# Substitutions in a nanobody designed against a Corynebacterium 2Fe-2S domain protein

Target, a 2Fe-2S iron-sulfur cluster binding domain protein from Corynebacterium: MSDSADNDTVHTDTNNTTTNSNPAHHTVDIEDETHYFAWPKGKVLLDALLDAGVDAPYSCHMGECGACQCTVEGGETHMLANQVLSTYDIEDDQRLACQTIRDEEGPYEISYWF

Starting nanobody (VHH, 126 residues): QVQLQESGGGLVAAGGSLRLSCAASGNNFRPSVMGWYRQAPGKERELVASIFYNGNTNYADSVKGRFTISRDNAKNTVYLAMASLKPEDTAVYYCAALVRPLSDNPSVKSKLEKYWGQGTQVTVSS

Structure prediction before any mutation:
């Protein structure tokens, strides 16, 4: 039992799970389906999607090819590298999933067009 | 309000080619993404190809190497060049666009919305 029996508002998992709170409250629309996923702070969006079992597209993984381009709404983000998107693309919420780090808690809404 | 108008469908023999066009019209908009979906009788609608404003493209595996999507940003028009057509390409083809409905206001940013055309029939005879 990892938690004490007090009237703390923290809800315990009754099973053997020890978790860091990282709610899977972000969404991605891909192939006309919506998936919920967890996006840990400091993790690039593509890796978060792949970890959640979402078959998100990529190629170079380096911000150079654009295969991972998607739409990201819901809060601020930054990209570690970007050889593909213009300032206008970024203002239009386009992001390279393989390079995108969230700067806020969300929830973020991600869209792919396939 | 954004309106999408498809054209270019029709009947074509297997191995043939068609070129679909879709023009987006409306007030104060720039489509972020435009693309084509298709729906064959008795099947779910599926993405065929999409193209971002910057020209990046995505294709369904079933059409790679045969179909080419392109766009003319000055005309807000997307094109689908279809070559080496097969009977299984027979479907209603729908144009779609992802559009922010209005607003240059940086304090209020409306959600991107998907808009659909009415569809154009493509029939590939064997």
């Amino acid at each position: 039992m990892s938690d004490s029996a007090d009237n703390d508002t923290v809800h315990t998992d009754t099973n053997n799970t020890t978790t860091n709170s990282n709610p899977a409250h972000h969404t991605v629309d891909i192939e006309d389906e919506t998936h919920y996923f967890a996006w840990p702070k400091g993790k690039v969006l593509l890796d978060a999607l792949l970890d959640a079992g979402v078959d998100a597209p990529y190629s170079c993984h380096m911000g150079e090819c654009g295969a991972c381009q998607c739409t990201v709404e819901g809060g601020e983000t930054h990209m570690l590298a970007n050889q593909v998107l213009s300032t206008y693309d970024i203002e239009d919420d386009q992001r390279l999933a393989c390079q995108t780090i969230r700067d806020e808690e969300g929830p973020y809404e991600i869209s792919y067009w396939f | 309000q954004v309106q999408l108008q498809e054209s270019g469908g029709g009947l074509v023999a297997a191995g043939g080619s068609l070129r679909l066009s879709c023009a987006a019209s409306g007030n104060n908009f720039r489509p972020s993404v435009m693309g084509w979906y298709r729906q064959a009788p008795g099947k779910e609608r599926e993405l065929v190809a999409s193209i971002f404003y910057n020209g990046n493209t995505n294709y369904a595996d079933s059409v790679k190497g045969r179909f080419t999507i392109s766009r003319d940003n000055a005309k807000n028009t997307v094109y689908l060049a279809m070559a080496s057509l097969k009977p299984e390409d027979t479907a209603v083809y729908y144009c779609a666009a992802l559009v922010r409905p209005l607003s240059d206001n940086p304090s209020v940013k409306s959600k991107l919305e998907k808009y659909w055309g009415q569809g154009t029939q493509v029939t590939v005879s064997s």

Residues are numbered sequentially along each chain, without an antibody numbering scheme. No affinities or structures were measured; every pose and binding outcome here is a prediction.

The site combined acidic and aromatic surfaces. On the target, Tyr88, Asp89, Glu91 and Asp92 lay in helices; Gln69, Thr71, Glu73, Gln94 and Glu109 in strands; and Asp32, Gly66, Val84, Leu85, Asp93, Trp113 and Phe114 in loops.

In the starting model, the binder's Arg30, Arg100, Lys109, Lys111 and Lys114 formed salt bridges with target carboxylates. Its Val33, Leu47 and Leu98 gathered around target Trp113, CDR2 covered Gln69, and CDR3 Leu112 lay against Thr71 and Glu73.

Each mutant was made from, and compared with, the best design so far, called the reference. Substitutions always refer to the binder.

## Asn54→Tyr

This CDR2 substitution was predicted to leave affinity essentially unchanged. Asn54 had hydrogen-bonded to target Gln69 and rested against Asp89, whereas the larger tyrosine lay against target Ser86. Elsewhere, binder Ser32 settled against target Asp92, and binder Arg100 gained a hydrogen bond to the backbone of target Glu91. These gains may have offset the lost amide contact. The starting design remained the reference.

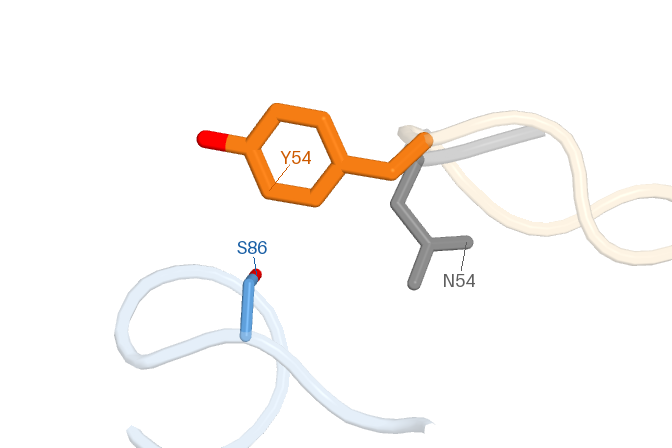
Asn54→Tyr beside target Ser86, with the old binder laid onto the new pose, the old side chain in gray, the new one in orange and the target in blue. The close-ups each come from a single predicted structure, whose polar contacts are dashed; the discussion ignores those that don't recur across predictions.

## Leu112→Val

With valine at this CDR3 position, the nanobody was predicted to bind more weakly. Leu112 had covered target Thr71 and Glu73 while its backbone hydrogen-bonded to Glu73. The mutant could not be placed reliably on the target, so its contacts were unknown. Valine is shorter and purely nonpolar, and may have lost leucine's reach without offering the acidic surface anything in return. It was not retained.

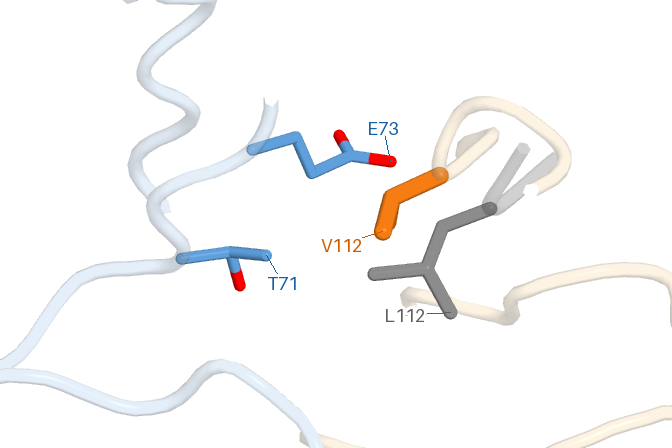
Leu112→Val with target Thr71 and Glu73.

## Ser110→Gly

Removing this CDR3 side chain made no appreciable difference to predicted affinity. Serine and glycine both only grazed target Glu73, suggesting that the hydroxyl contributed little. Binder Arg30 gained a hydrogen bond to target Tyr88, but the reference stayed as it was.

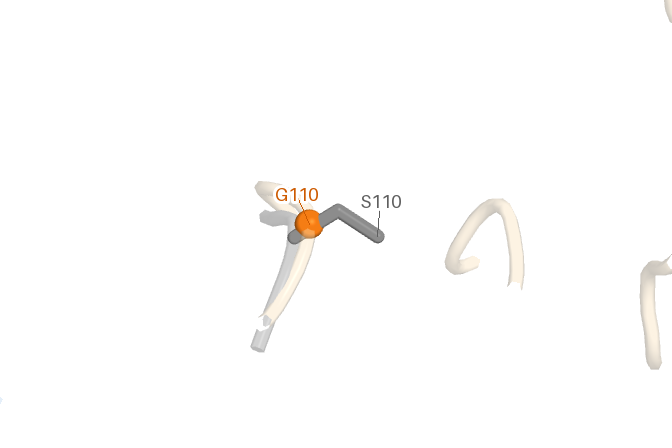
Ser110→Gly, with no target residue near enough to be drawn.

## Arg100→Tyr

This substitution was expected to reduce affinity sharply. Arg100, in CDR3, had formed salt bridges with the adjacent target residues Asp92 and Asp93, and the mutant yielded no dependable binding pose. A guanidinium group can engage neighboring carboxylates together while balancing their charge. A neutral phenol probably could not replace that function, and arginine was kept.

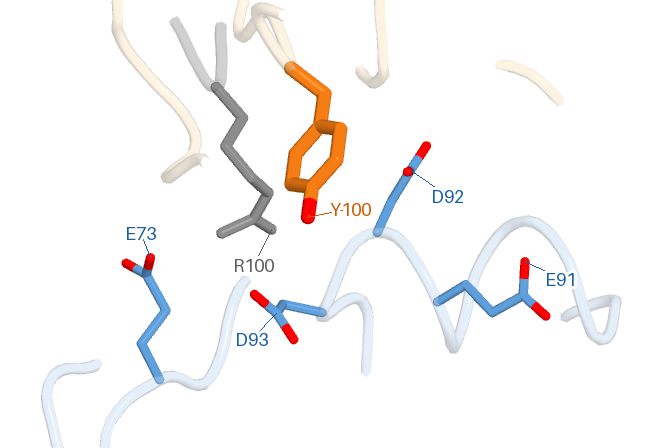
Arg100→Tyr with target Glu73, Glu91, Asp92 and Asp93.

## Val33→Phe

The mutant was predicted to bind about as tightly as the reference. Phenylalanine at this CDR1 position lay against target Trp113, as valine had. Nearby, binder Arg30 gained a backbone hydrogen bond to target Tyr88, and binder Ser32 met target Asp92 and Gln94. However, binder Asn56 lost its hydrogen bond to target Gln69, and binder Leu112 its packing against target Glu73. The larger ring apparently redistributed contacts without net benefit and was not adopted.

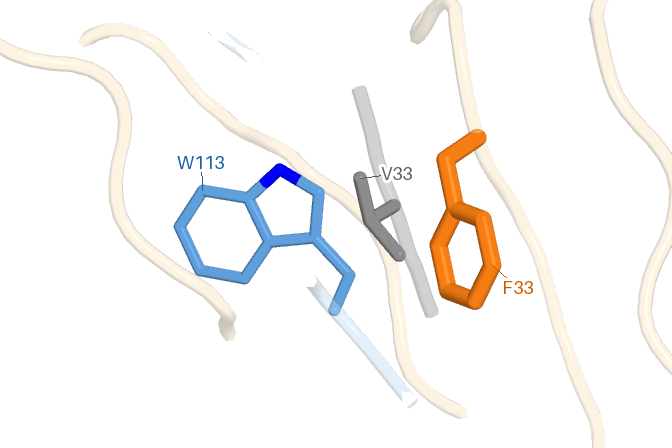
Val33→Phe beside target Trp113.

## Ser50→Arg

Predicted affinity held steady with arginine at this CDR2 position. Ser50 had made only glancing contact with target Trp113. Arginine extended toward target Gly66, Ala67, Gln69, Trp113 and Phe114 but engaged none firmly, while binder Arg30 gained packing against target Asp92. The added charge found no acidic side chain, which may explain its lack of effect. Serine was retained.

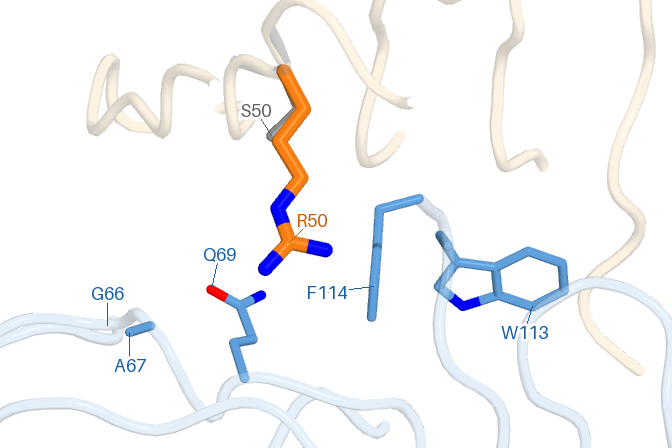
Ser50→Arg with target Gly66, Ala67, Gln69, Trp113 and Phe114, the old binder laid onto the new pose.

## Leu112→Thr

Threonine was expected neither to enhance nor to reduce affinity. It gave up leucine's contact with target Thr71, but kept the packing and backbone hydrogen bond to Glu73 and added a side-chain hydrogen bond to that residue. Binder Arg30 also bonded to target Tyr88. Because threonine and valine have nearly the same shape, their different outcomes suggested that the hydroxyl compensated for the shorter reach. Leucine remained in the reference.

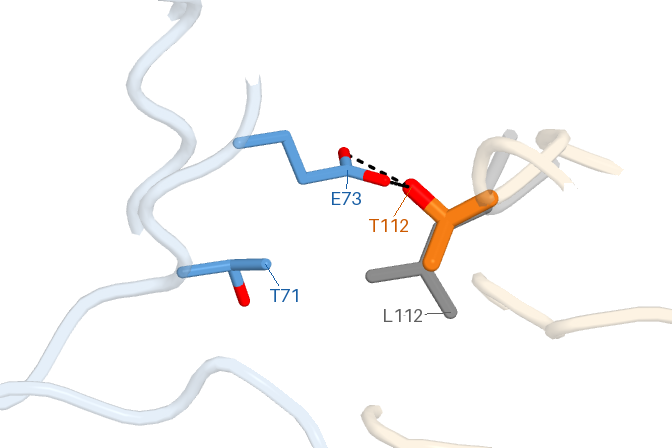
Leu112→Thr with target Thr71 and Glu73.

## Lys111→Tyr and Leu112→Gly

Together, these CDR3 substitutions were predicted to weaken binding. They removed the charge that had paired Lys111 with target Glu109 and the leucine side chain that had covered target Thr71 and Glu73. No trustworthy pose emerged. Either loss, or the added flexibility of glycine, could have been responsible, and neither substitution was kept.

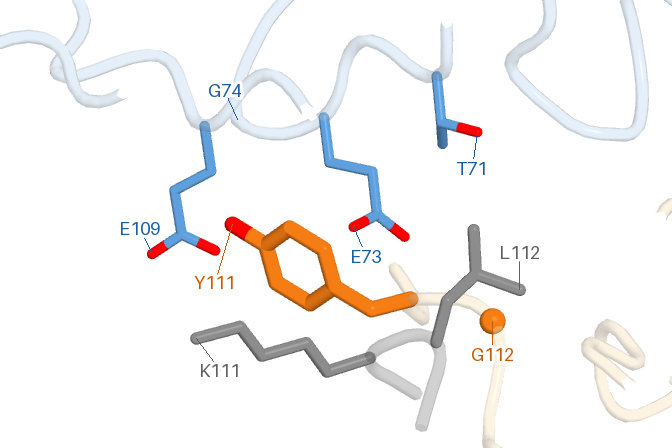
Lys111→Tyr and Leu112→Gly with target Thr71, Glu73, Gly74 and Glu109.

## Lys109→Phe

Affinity was expected to fall with phenylalanine at this CDR3 position. Lys109 had formed a salt bridge with target Asp93 and a hydrogen bond to the backbone of Glu91. The mutant's placement was too uncertain to assign contacts. A phenyl ring can supply neither interaction, so this polar patch probably favored the amine. Lysine stayed.

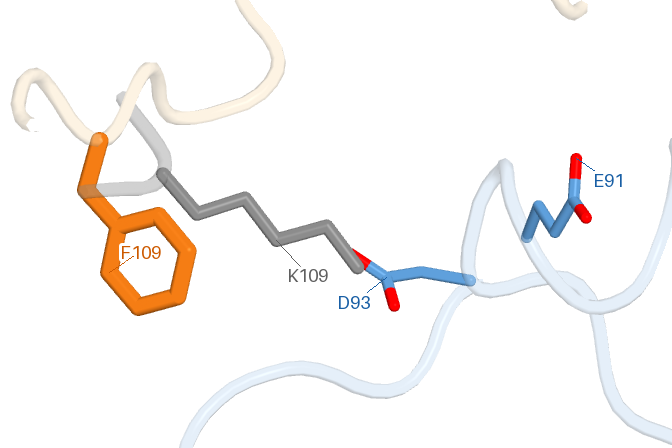
Lys109→Phe with target Glu91 and Asp93.

## Arg30→Asp and Tyr53→Ile

This double mutant was predicted to bind more weakly. In CDR1, Arg30 had paired with target Asp92, whereas aspartate made no lasting target contact. In CDR2, isoleucine only brushed target Asp89, as Tyr53 had. Binder Leu112 also lost its packing against target Glu73. Reversing a charge beside an acidic helix was a plausible cause, but a cost from removing the aromatic ring could not be excluded. Both substitutions were discarded.

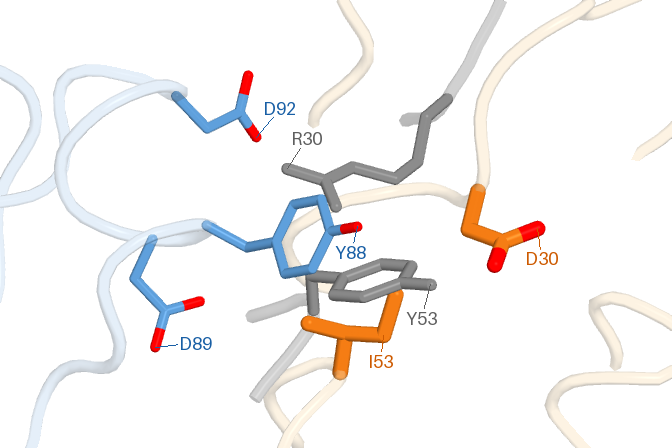
Arg30→Asp and Tyr53→Ile with target Tyr88, Asp89 and Asp92.

## Arg100→Leu

Leucine was expected to reduce affinity, although less severely than tyrosine had. It removed the charge behind the salt bridges to target Asp92 and Asp93, and the binding pose was again unresolved. With both an aromatic and an aliphatic replacement disfavored, positive charge appeared to be what this position needed. The reference was unchanged.

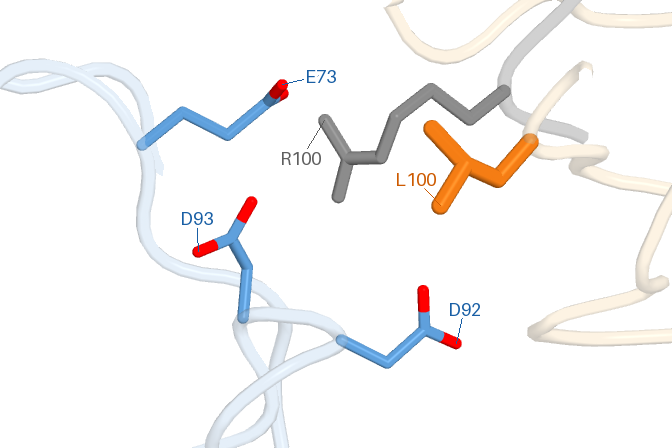
Arg100→Leu laid onto the earlier design's pose, with target Glu73, Asp92 and Asp93.

## Leu98→Lys

The nanobody carrying this CDR3 substitution was predicted to bind more tightly. Leu98 had rested on target Trp113; lysine instead lay against Phe114 and hydrogen-bonded to Ser111. Binder Phe52 picked up contact with target Trp113, while binder Leu112 lost contact with target Thr71. Lysine may have suited this spot because its methylene chain could cover an aromatic ring while its amine reached a polar partner. The mutant became the reference.

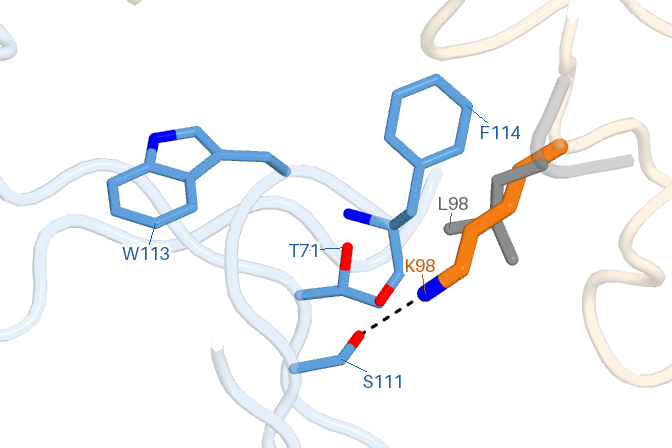
Leu98→Lys with target Thr71, Ser111, Trp113 and Phe114.

## Phe52→Gln and Tyr53→Trp

These neighboring CDR2 substitutions had little net effect on predicted affinity. Phe52 had touched target Gln69, Gln94 and Trp113, of which glutamine kept only Gln69. Tryptophan lay against target Tyr88, as Tyr53 did in the new reference. Both changes may have been tolerated, or one may have masked the other. The pair was not carried forward.

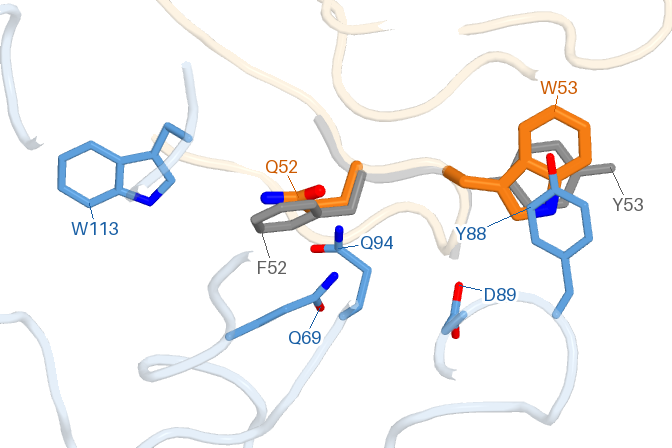
Phe52→Gln and Tyr53→Trp with target Gln69, Tyr88, Asp89, Gln94 and Trp113.

## Asn56→Asp

Weaker binding was predicted for this CDR2 mutant. Asn56 had hydrogen-bonded to target Gln69, whereas aspartate only skimmed Gly66, Gln69 and Val84. The substitution preserved size but exchanged a hydrogen-bond donor for a negative charge facing an acidic protein. Since Val33→Phe had lost the same bond without a net penalty, the charge may have contributed. Asparagine was kept.

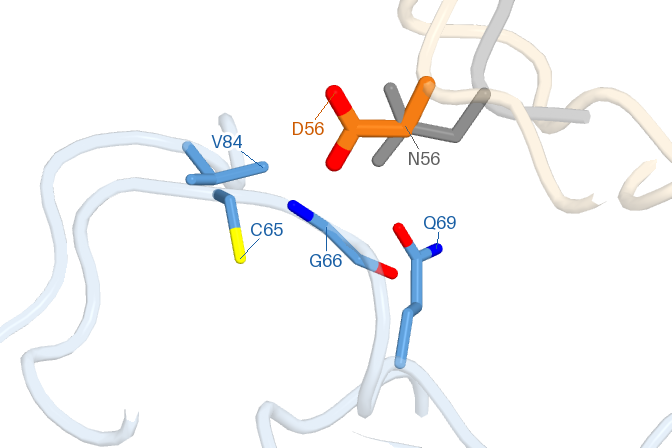
Asn56→Asp with target Cys65, Gly66, Gln69 and Val84.

## Leu112→Arg

Arginine was predicted to bind with much the same affinity as leucine. In the reference, Leu112 held only its backbone hydrogen bond to target Glu73. Arginine formed salt bridges with target Glu73, Asp92 and Asp93, lay against Thr71 and Asp93, and bonded to the Asp92 backbone. Binder Lys114 also regained its starting salt bridge with target Asp32.

In exchange, binder Arg100 lost its salt bridge and hydrogen bond to target Asp92, and binder Lys109 lost its bond to the backbone of target Glu91. The new arginine seemed partly to take over partners that were already engaged. The reference did not change.

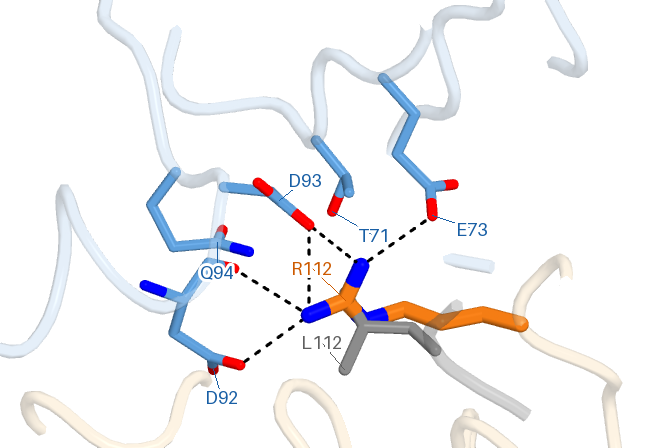
Leu112→Arg with target Thr71, Glu73, Asp92, Asp93 and Gln94.

## Thr57→Ala and Leu112→Arg

This combination was expected to enhance affinity. Arg112 again engaged target Thr71, Glu73, Asp92 and Asp93, with the same gains and losses elsewhere as in the single mutant. Neither threonine nor alanine at CDR2 position 57 made a persistent target contact. The comparison implicated Ala57, at least alongside Arg112, but the contacts did not explain its effect. Both substitutions joined Lys98 in the reference.

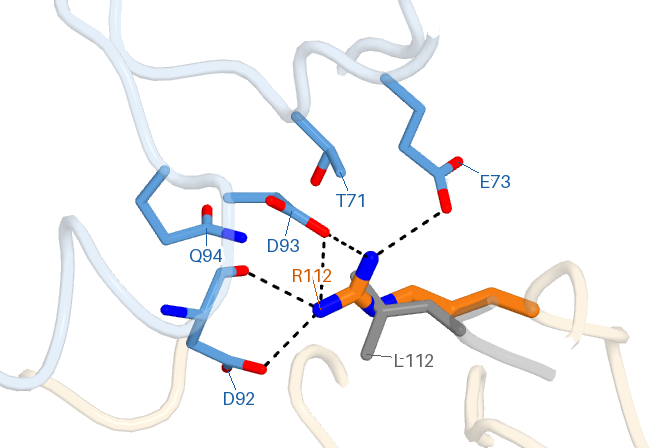
Leu112→Arg in the double mutant, with target Thr71, Glu73, Asp92, Asp93 and Gln94.

## Lys114→Trp

Tighter binding was predicted with tryptophan at this CDR3 position. Binder Lys114 had paired with target Asp32 and rested against target Phe114; tryptophan gave up the salt bridge and kept the contact with the ring. In CDR1, Arg30 gained a salt bridge with target Glu91 and a hydrogen bond to the Tyr88 backbone, while the backbone of binder Pro31 also bonded to Tyr88. Binder Lys98 lost its bond to target Ser111, and binder Arg112 released target Asp92.

The broad indole may have covered Phe114 better than a flexible lysine, although the CDR1 rearrangement could also have contributed. This mutant became the reference.

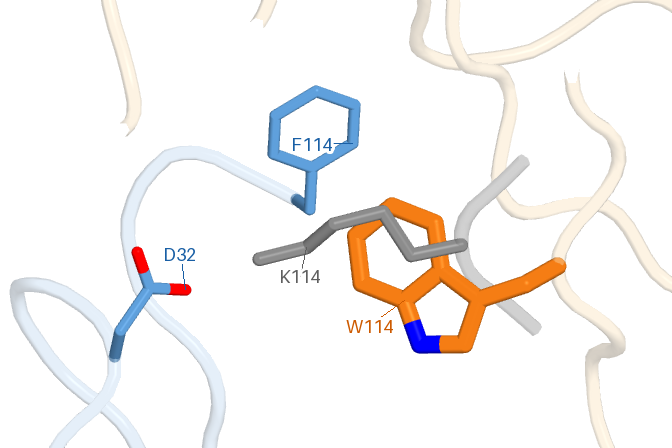
Binder Lys114→Trp with target Asp32 and Phe114.

## Tyr53→Arg

This CDR2 substitution was expected to reduce affinity greatly. Arginine kept tyrosine's contact with target Tyr88 and added a salt bridge to Asp89, but CDR1 rearranged. Binder Arg30 lost its salt bridge to target Glu91 and its bond to the Tyr88 backbone, and binder Pro31 lost its bond to Tyr88. Instead, the Arg30 backbone bonded to Tyr88, and binder Ser32 gained bonds to target Asp89 and Asp92.

An aromatic ring here may have supported the earlier arrangement, although this exchange of contacts did not fully explain so large a penalty. Tyrosine was retained.

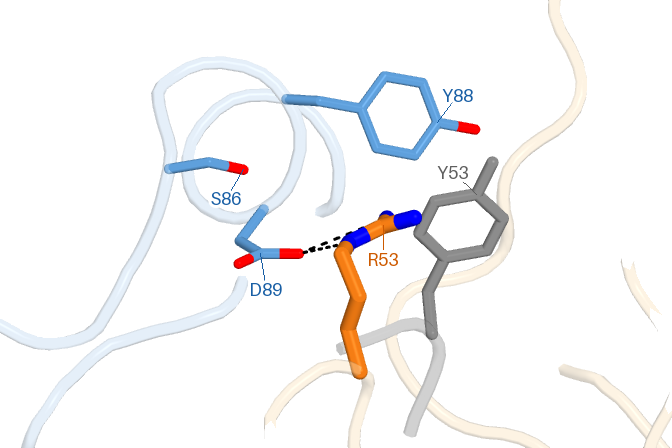
Tyr53→Arg with target Ser86, Tyr88 and Asp89.

## Final design and preferences of the site

The best design carried Thr57→Ala, Leu98→Lys, Leu112→Arg and Lys114→Trp. It was predicted to bind far more tightly than the starting nanobody, and its interface was modelled with confidence.

Final sequence: QVQLQESGGGLVAAGGSLRLSCAASGNNFRPSVMGWYRQAPGKERELVASIFYNGNANYADSVKGRFTISRDNAKNTVYLAMASLKPEDTAVYYCAAKVRPLSDNPSVKSKREWYWGQGTQVTVSS

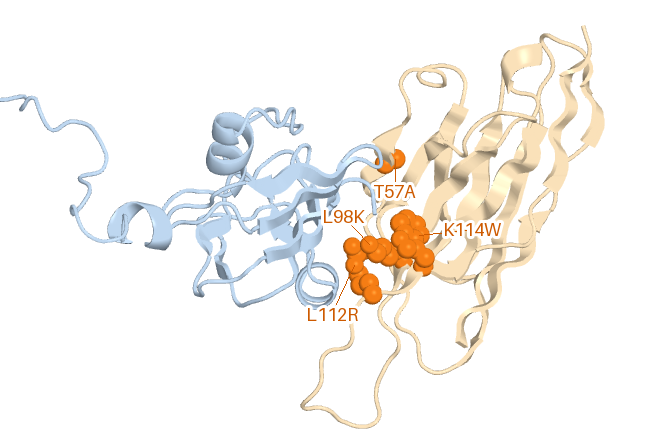
The final complex, with the target in pale blue, the binder in pale orange and the side chains that differ from the start as orange spheres.

The predictions favored positive charge opposite the target's carboxylates. In the final model, binder Arg100 paired with Glu73 and Asp93, Lys109 with Asp93, Arg112 with Glu73, Lys111 with Glu109, and Arg30 with Glu91. The evidence was strongest for Arg100 and Lys109, since Arg30 and Lys111 were changed only in double mutants. Position 112 accepted leucine or a side chain able to bond to Glu73, with arginine favored only alongside Ala57.

Around target Trp113 and Phe114, the models favored rings and long side chains. Binder Lys98 and Trp114 covered Phe114, supported by Val33, Tyr37, Leu47 and Ala96, while Leu47, Ser50, Phe52 and Asn58 met Trp113. CDR2 was best served by a neutral amide at position 56, facing target Gln69, and an aromatic residue at 53, facing target Tyr88.

The predictions argued against hydrophobic replacements for Arg100 or Lys109, valine at 112, aspartate at 56 and arginine at 53. Extra positive charge was not enough in itself: it brought no predicted gain where it lacked an acidic partner or displaced existing interactions.